# An antibody Fv against UPF0301 protein COA91_07140

The binder covered a surface of UPF0301 protein COA91_07140 where largely nonpolar strand and helix residues lay beside loops rich in charged and polar side chains. All structures and binding outcomes described here were computed, and none was measured.

Target: MASYKQSNKPSGIENWDDQHVSQDGSNLAGQLIIAGPSIGDRRFRGTVIYMCVHDAEQAMGIIINRPKPDLKLSTMLPHLNVNGPVTHEDTMVLYGGPVEPERGFVLHSRDYLDPDNSLPLSDTLALTTSKSVLKALTSPDAPQKAVLALGYAGWESGQLEHELQHNSWLVAPANDDIIFTGEPRHKWKQALSSLGITPEFLSASAGHA

Starting Fv: VH: QVQLQESGPGLVKPSETLSLTCTVSGFYIGLYSLHWVRQAPGKGLEWLGVIRSFELTYYNTPFTSRLTISVDTSKNQFSLKLSSVTAADTAVYYCARRISPSSFHWGQGTLVTVSS VL: EIVLTQSPDFQSVTPKEKVTITCRASQSVDDDLHWYQQKPDQSPKLLIKHATTLASGIPSRFSGSGSGTDFTLTINSLEAEDAATYYCQQSYSVLHTFGQGTKLEIK

Co-folded model of the target and the binder:
């Protein structure tokens, strides 16, 4: 009888390394990546990252589930010399990642779009880093949804692809709700749930590595 | 495919303004911090400044009164202007884009000579 | 302003010898200290990132160590092609700075 390897892992995610690697890692822009249990860099444990750019030479994303403590958009804008009433939502400023932690990025709905300065990310989402978006946030032309992130996650050529091959990240579809609504502490579980995965499966399977 | 290319006059007279343009391709110029660095002949690398999100600029201390860095997103260009130049400003000028905590994509560099 | 001071400024070395270059920061830069190699008429090339991590495509004879204020670049068996100027650079501050450079020549 041919022997088979009996796994002691919980059912459903016993083969984390086999189940969670995206086979199409060539362009992840517009998608989420979710930190897996094998991720070695402590700065990214438990993170959900919206991928803004991914091609053969570069990758860049924004952590969407780490609010900066006690920092809201309405209190941040005056420090950027932008004055006026902020839109009615009192949104938190995000820690977008470890690269350039003072550099700002506004993720926003496309009912506002600066054709010269905005990067479309999807049919409904854009990224803007010019001062024009900050001025819009204090005007009637404000996008209906917006969040400011400080810092970003950056990968050198080939680095993200290697991490995907070593099962450091899961790939999941994105939507505006996961970016703009809900409690940040729930977004990691929410993203996993969209793939049919529970956090307990991940925790139990991490010990086999 | 990511490219940065410096352009501008190779010769500038003393007391005039040195003006350089960096033309970029392969990325959205507004996504990354954009730097200028120079190297005088036989000398080390000297960081000049950066333009970041929301057009925030930071200049190396000796240059704060003479240096202007600006960006034109619609042309995929950012520029350097250094006023009141002297022979000490003769250098190879590099533009660069930050891509990670530790690395830049560098342009090829362009020599600017300040001479009467 | 964070000043980076390299030592030595210049060193003439024999192939296959071990070379050590130091960089001292005027205040802590954690591990945000990087090493570049520049050959004549070329743009600088990244060797070591974050004090200790070898950049992609860089030979294993190069290594980096240190954190905080004191950093070292080591070339364990110098090759002729390693004749170049070496710079440390910090990215801890928004006002980036470079060390003054260390020129290595082959005897």
């Amino acid at each position: 009888m041919a022997s088979y390897k009996q796994s002691n892992k919980p059912s459903g995610i016993e083969n984390w390394d086999d189940q969670h690697v995206s086979q199409d890692g060539s362009n992840l822009a517009g998608q989420l990546i979710i930190a897996g249990p094998s991720i070695g860099d402590r700065r990214f444990r438990g993170t959900v990252i919206y991928m803004c750019v991914h091609d053969a030479e570069q990758a860049m994303g924004i952590i969407i589930n780490r609010p900066k403590p006690d920092l809201k958009l309405s209190t941040m804008l005056p420090h950027l010399n932008v004055n006026g009433p902020v839109t009615h939502e009192d949104t938190m400023v995000l820690y977008g990642g470890p690269v350039e932690p003072e550099r700002g990025f506004v993720l926003h709905s496309r009912d506002y779009l600066d054709p010269d300065n905005s990067l479309p990310l999807s049919d409904t989402l854009a990224l803007t880093t010019s001062k024009s978006v900050l001025k819009a946030l204090t005007s009637p032309d404000a996008p209906q949804k917006a969040v400011l992130a400080l810092g970003y996650a950056g990968w050198e050529s080939g680095q993200l692809e290697h991490e995907l091959q070593h099962n450091s990240w899961l790939v999941a579809p994105a939507n505006d709700d996961i970016i703009f609504t809900g409690e940040p502490r729930h977004k990691w579980k929410q993203a996993l749930s969209s793939l049919g995965i529970t956090p307990e499966f991940l925790s139990a399977s991490a010990g086999h590595a | 495919q990511v490219q940065l290319q410096e352009s501008g006059p190779g010769l500038v007279k003393p007391s005039e303004t040195l003006s350089l343009t960096c033309t970029v391709s392969g990325f959205y110029i507004g996504l990354y911090s954009l730097h200028w660095v120079r190297q005088a002949p036989g000398k080390g690398l000297e960081w000049l400044g950066v333009i970041r999100s929301f057009e925030l600029t930071y200049y190396n201390t000796p240059f704060t009164s003479r240096l202007t860095i600006s960006v034109d997103t619609s042309k995929n260009q950012f520029s350097l202007k250094l006023s009141s130049v002297t022979a000490a400003d003769t250098a190879v000028y590099y533009c660069a884009r930050r891509i990670s905590p530790s690395s830049f994509h560098w342009g090829q560099g362009t020599l600017v000579t300040v001479s009467s | 302003e964070i000043v980076l001071t390299q030592s030595p400024d210049f060193q003439s070395v024999t192939p296959k010898e071990k070379v050590t270059i130091t960089c001292r920061a005027s205040q802590s830069v954690d591990d945000d200290l990087h090493w570049y190699q520049q050959k004549p008429d070329q743009s600088p090339k990244l060797l070591i990132k974050h004090a200790t991590t070898l950049a992609s495509g860089i030979p294993s004879r190069f290594s980096g160590s240190g954190s905080g204020t004191d950093f070292t670049l080591t070339i364990n068996s110098l090759e002729a092609e390693d004749a170049a100027t070496y710079y440390c650079q910090q990215s801890y501050s928004v006002l980036h700075t470079f060390g003054q450079g260390t020129k290595l020549e082959i005897k």

Numbering ran sequentially along each chain, without an antibody numbering scheme. Each mutant was built on the best design so far, called the template, and compared with it.

## CDR-H2 and CDR-H1 against the target strands

Heavy-chain F to Y at position 54 placed far below the template in predicted binding. In CDR-H2, F54 had nestled among target L80, G104, V106, L134, L148 and the T129 to K131 stretch, with a backbone hydrogen bond to T129. The mutant could not be positioned reliably, but this largely nonpolar pocket probably had little room for an added hydroxyl.

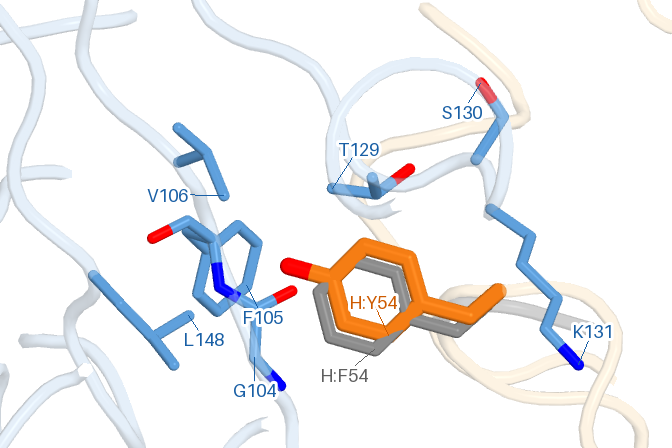
Heavy-chain F to Y at position 54, with the old side chain gray, the new one orange, and target residues including G104, V106 and L148 blue. Only one of the repeated predictions is pictured each time, with dashes for its possible hydrogen bonds; only those that persist from model to model count as bonds in the text.

Heavy-chain L to D at position 31 was predicted to bind far more weakly than the template. This CDR-H1 leucine had rested on target L119 and L127 while its backbone bonded to target R103. No dependable pose emerged for the mutant, and the cost of burying a charge against leucines was a likely cause.

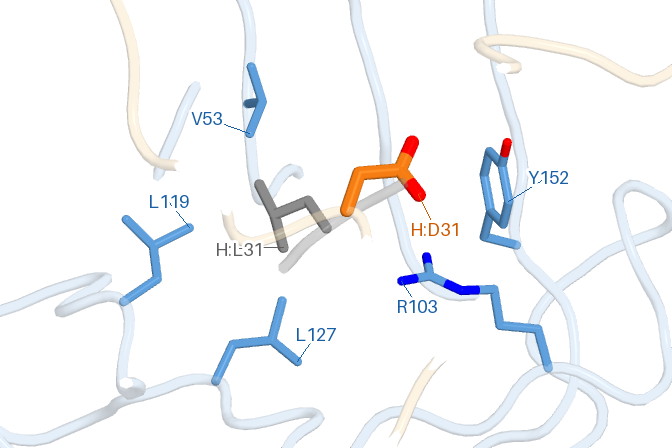
Heavy-chain L to D at position 31, laid onto the template's pose beside target R103, L119 and L127.

With heavy-chain F to N at position 54, modelled affinity fell sharply. The binding geometry became uncertain, leaving no new contacts to inspect. A small polar amide presumably could not replace the ring against target L80, V106, L134 and L148.

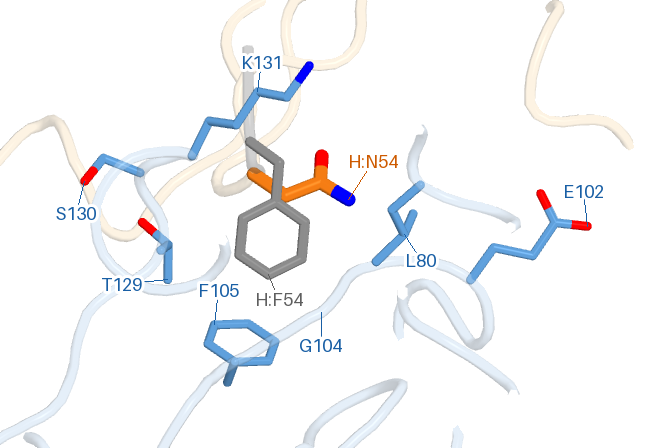
Heavy-chain F to N at position 54, laid onto the template's pose near target L80, G104 and T129.

## CDR-H3 beside target Y152 to E156

Heavy-chain S to P at position 100 was beneficial for predicted binding, and this mutant became the template. The serine's hydrogen bond to target E156 gave way to proline packing against target Y152 and G154. Heavy-chain Y32 also settled against target Q58, while heavy-chain V2 lost its backbone bond to target E57. Proline may have helped by supplying a compact nonpolar surface and stiffening CDR-H3.

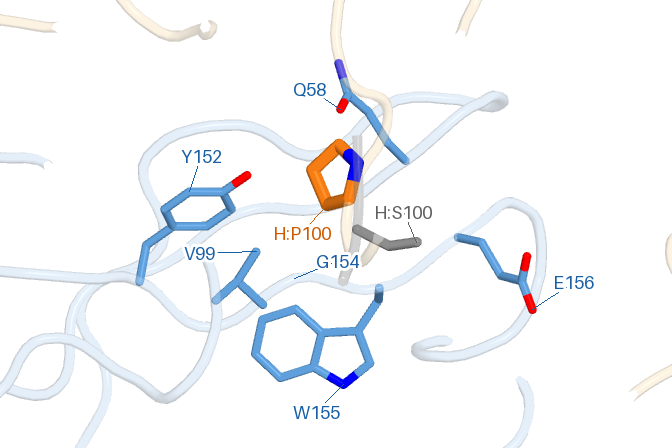
Heavy-chain S to P at position 100, with target Y152, G154 and E156.

## Around target V106 and L119

Heavy-chain F to Y at position 54, repeated on the new template, was flagged for a large predicted loss of affinity. The phenylalanine had kept the same pocket contacts, and the tyrosine mutant again lacked a reliable pose. The change in CDR-H3 apparently did nothing to make the hydroxyl acceptable.

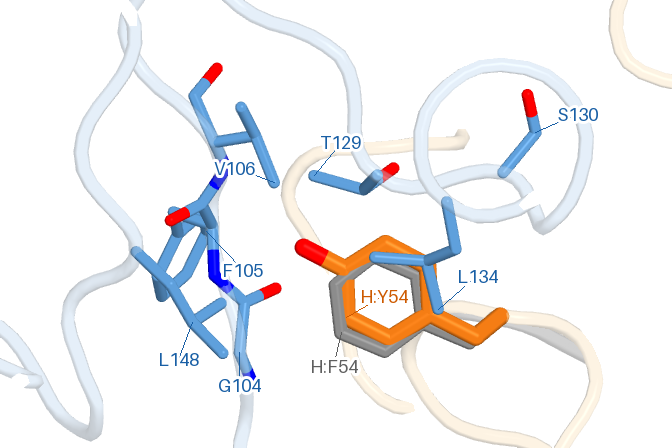
Heavy-chain F to Y at position 54, with target V106, L134 and L148.

Heavy-chain L to Q at position 31 ranked far below the template in computed binding. Here the leucine had touched target M60, F105, L119 and L127, whereas the mutant could not be placed with confidence. Since neutral glutamine fared badly as aspartate had, the problem seemed to extend beyond charge to polarity.

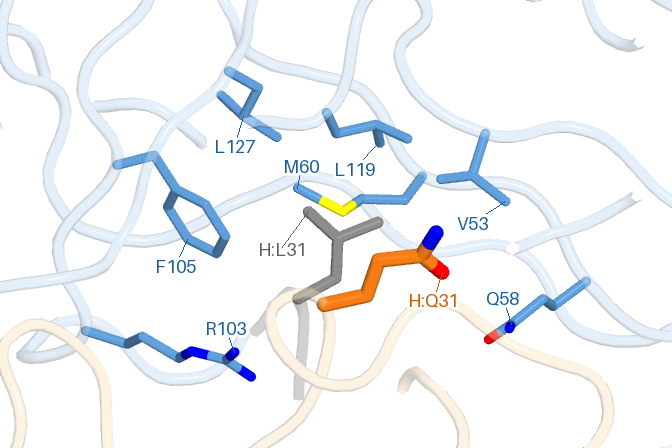
Heavy-chain L to Q at position 31, with target M60, F105, L119 and L127.

## CDR-H3 beside target V99 and E100

Heavy-chain R to I at position 98, together with P to S at position 101, gave far stronger predicted binding, and both mutations entered the template. Isoleucine lay against target E100 as arginine had. The proline had leaned on target V99, while the serine only grazed target E156. Heavy-chain S33 gained a hydrogen bond to target R103, heavy-chain P100 exchanged target Y152 for E156, and heavy-chain Y32 stopped packing against target Q58. These shifts did not clearly explain so large a gain, and neither mutation could be credited alone.

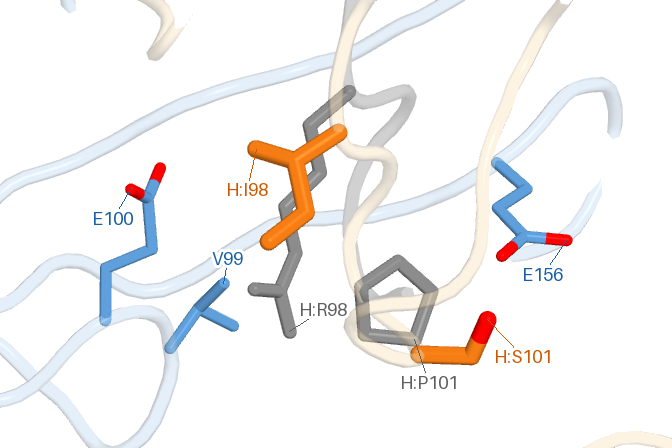
Heavy-chain R to I at position 98 and P to S at position 101, with target V99, E100 and E156.

## The target loops at N117 and S130

When heavy-chain E to Y at position 55 was introduced, predicted affinity dropped steeply. The CDR-H2 glutamate had touched target S130 and hydrogen-bonded to the backbone of target K131. Tyrosine kept the S130 contact but bonded to target N117 instead. Although heavy-chain S53 gained packing, it and heavy-chain Y32 lost bonds to target R103, and heavy-chain F54 lost contact with K131. The bulky ring may have unsettled its neighbours while removing a useful bond.

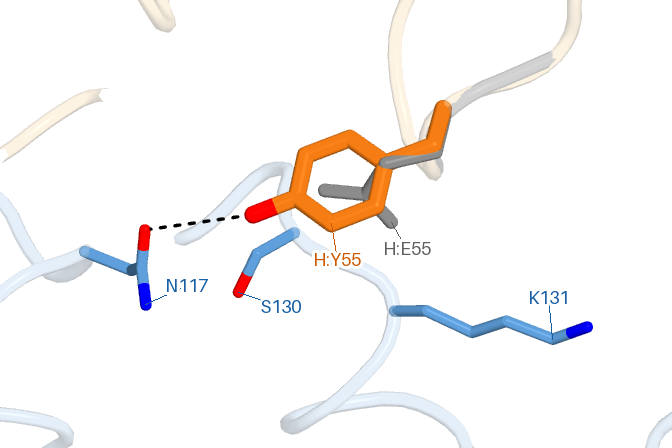
Heavy-chain E to Y at position 55, with target N117, S130 and K131.

Heavy-chain Y to F at position 28 was of little consequence for modelled binding and was not kept. Removing the hydroxyl cost a bond to the backbone of target N117, but the CDR-H1 ring stayed on target L119 and added S118. Heavy-chain P100 also reached target W155. The bond appeared either dispensable or offset by the new packing.

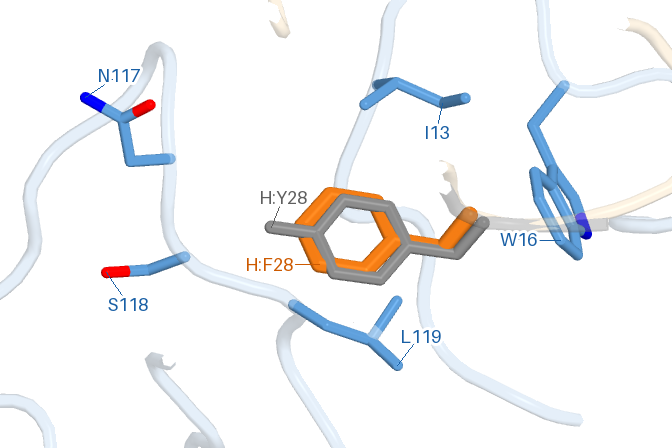
Heavy-chain Y to F at position 28, with target N117, S118 and L119.

## The target loop from V99 to R103

Heavy-chain S to I at position 33 drew a flag for a large expected loss of affinity. This CDR-H1 serine had hydrogen-bonded to target E100 and R103, whereas isoleucine merely pressed against them. Farther away, heavy-chain F54 lost target L80 and heavy-chain R97 lost its bond to target Q58. A branched nonpolar group probably crowded the charged pair and shifted the binder.

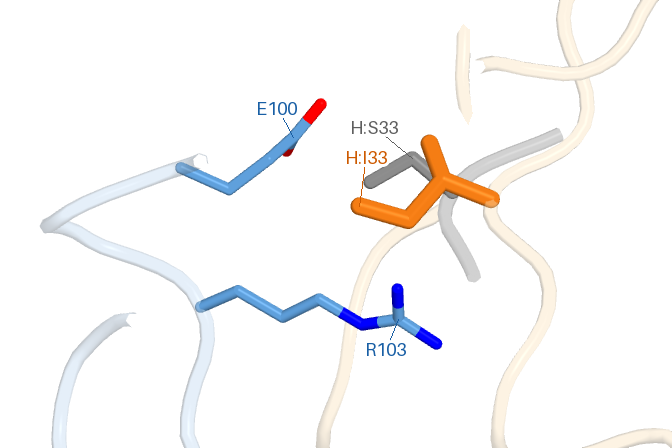
Heavy-chain S to I at position 33, with target E100 and R103.

The prediction for heavy-chain S to H at position 101 placed it below the template. Serine had only brushed target E156, and histidine made similarly faint contact with target V99 and E156. The contacts did not explain the loss.

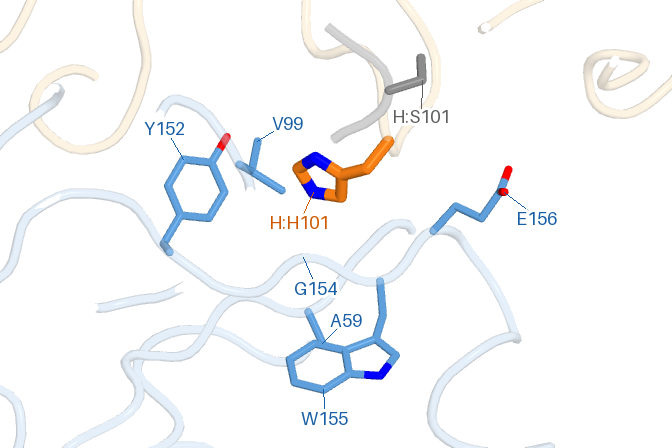
Heavy-chain S to H at position 101, with target V99 and E156.

Heavy-chain R to T at position 52 was computed to bind more strongly than the template and was carried forward. The CDR-H2 arginine had formed a salt bridge with target E100 in the starting design, but by now only skimmed target E100, E102 and R103. Threonine hydrogen-bonded directly to R103, which lost its bonds to heavy-chain Y32 and S53 but gained packing from S53. Heavy-chain Y32 reached target Y152, heavy-chain S33 added a backbone bond to E100, and heavy-chain L31 left target L127. A short neutral side chain plausibly suited the target arginine better than another positive charge did.

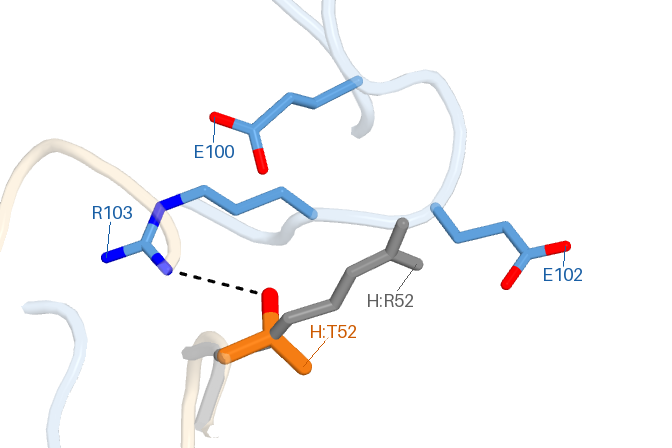
Heavy-chain R to T at position 52, with target E100, E102 and R103.

## The base of CDR-H3

With heavy-chain R to E at position 97, expected affinity fell a long way. Arginine had hydrogen-bonded to target Q58, while glutamate found no lasting partner on the target. Heavy-chain G26 also lost its backbone bond to Q58, and heavy-chain P100 came off target E156. The shorter acid probably lacked the reach, and its charge may have been unwelcome near target D55 and E57.

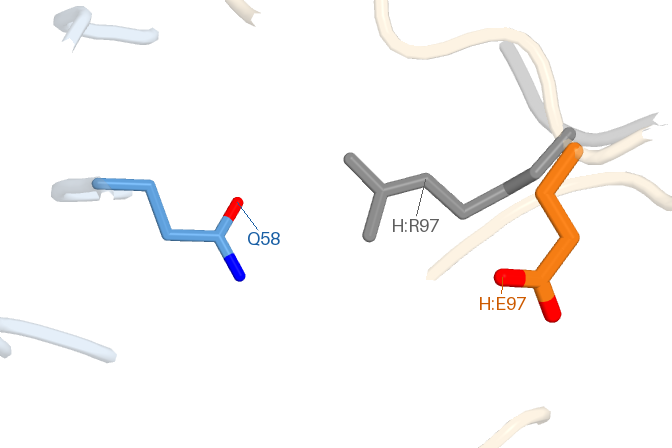
Heavy-chain R to E at position 97, with target Q58.

Heavy-chain I to G at position 98 was very harmful to predicted binding. Isoleucine had rested against target E100, and glycine held no persistent contact. In CDR-H1, G26 lost its bond to target Q58, Y32 left target Y152, and L31 traded target M60 for F105. The isoleucine may therefore have supported the neighbouring loops as well as touching the target.

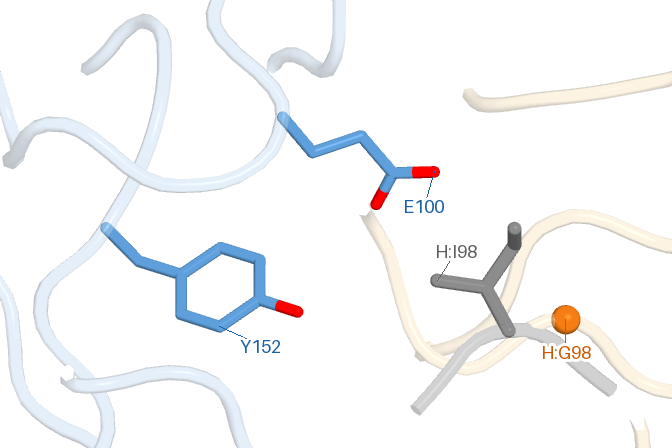
Heavy-chain I to G at position 98, with target E100 and Y152.

## CDR-H1 between target Q58 and R103

Heavy-chain Y to I at position 32 registered as roughly neutral for predicted affinity, so the template stood. Tyrosine had bonded to target Q58 and lain against target Y152, whereas isoleucine scarcely reached target R103. Heavy-chain G26, S33 and T52 also lost hydrogen bonds. New contacts may have compensated: heavy-chain F27 met target Q58, heavy-chain L31 met target F105, and the heavy-chain S101 backbone bonded to target E156.

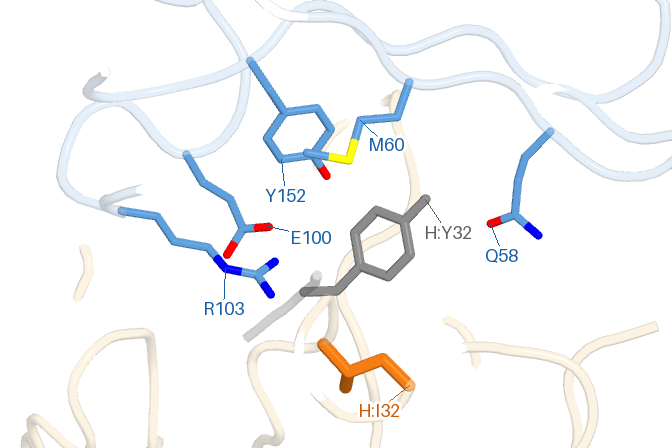
Heavy-chain Y to I at position 32, with target Q58, R103 and Y152.

Heavy-chain L to V at position 31 came out about level with the template in modelled binding and was not adopted. Leucine had contacted target V53 and M60, and valine retained M60 and the backbone bond to target R103. Set beside the aspartate and glutamine mutants, this suggested that nonpolar character mattered more than exact size.

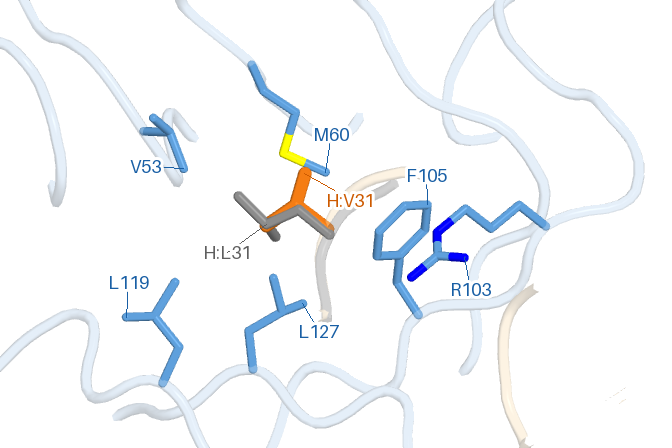
Heavy-chain L to V at position 31, with target V53, M60 and R103.

Heavy-chain S to G at position 33 was predicted to be about equivalent to the template, which kept its serine. Glycine gave up the side-chain bonds to target E100 and R103 but held the backbone bond to E100. Light-chain V94 gained contact with target E102, and heavy-chain S74 left target D116. Since the hydroxyl could be spared, bulk was the likelier reason for the isoleucine result.

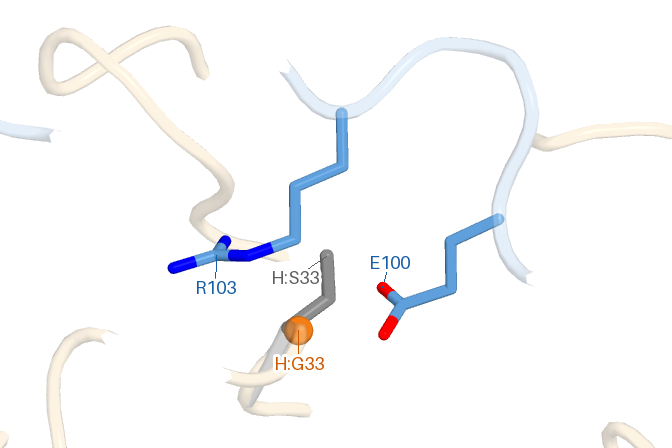
Heavy-chain S to G at position 33, with target E100 and R103.

## The whole interface

The best design carried four heavy-chain mutations: R to T at position 52, R to I at position 98, S to P at position 100 and P to S at position 101. Its predicted binding was far better than that of the starting Fv, and its interface was modelled with confidence.

Best design: VH: QVQLQESGPGLVKPSETLSLTCTVSGFYIGLYSLHWVRQAPGKGLEWLGVITSFELTYYNTPFTSRLTISVDTSKNQFSLKLSSVTAADTAVYYCARIIPSSSFHWGQGTLVTVSS VL: EIVLTQSPDFQSVTPKEKVTITCRASQSVDDDLHWYQQKPDQSPKLLIKHATTLASGIPSRFSGSGSGTDFTLTINSLEAEDAATYYCQQSYSVLHTFGQGTKLEIK

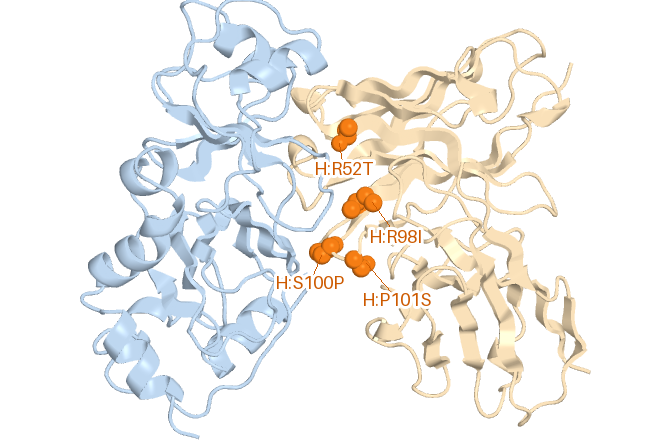
The final complex, with the target pale blue, the binder pale orange and the side chains that differ from the start as orange spheres.

The heavy chain carried nearly all of the interface, with light-chain K49 adding a salt bridge to target E156. On the heavy chain, the predictions favored phenylalanine at 54 in the pocket around target V106, and leucine or valine at 31 near target M60. The preferred polar partners were heavy-chain E55 for the target K131 backbone, heavy-chain R97 for target Q58, and heavy-chain T52 for target R103. Heavy-chain position 33 did best when small, and CDR-H3 did best with proline at 100 plus the pairing of I98 and S101.

Elsewhere on the heavy chain, the predictions tolerated phenylalanine at 28 and isoleucine at 32. They disfavored tyrosine or asparagine at 54, polar side chains at 31, bulky replacements at 33 and 55, charge reversal at 97, glycine at 98 and histidine at 101.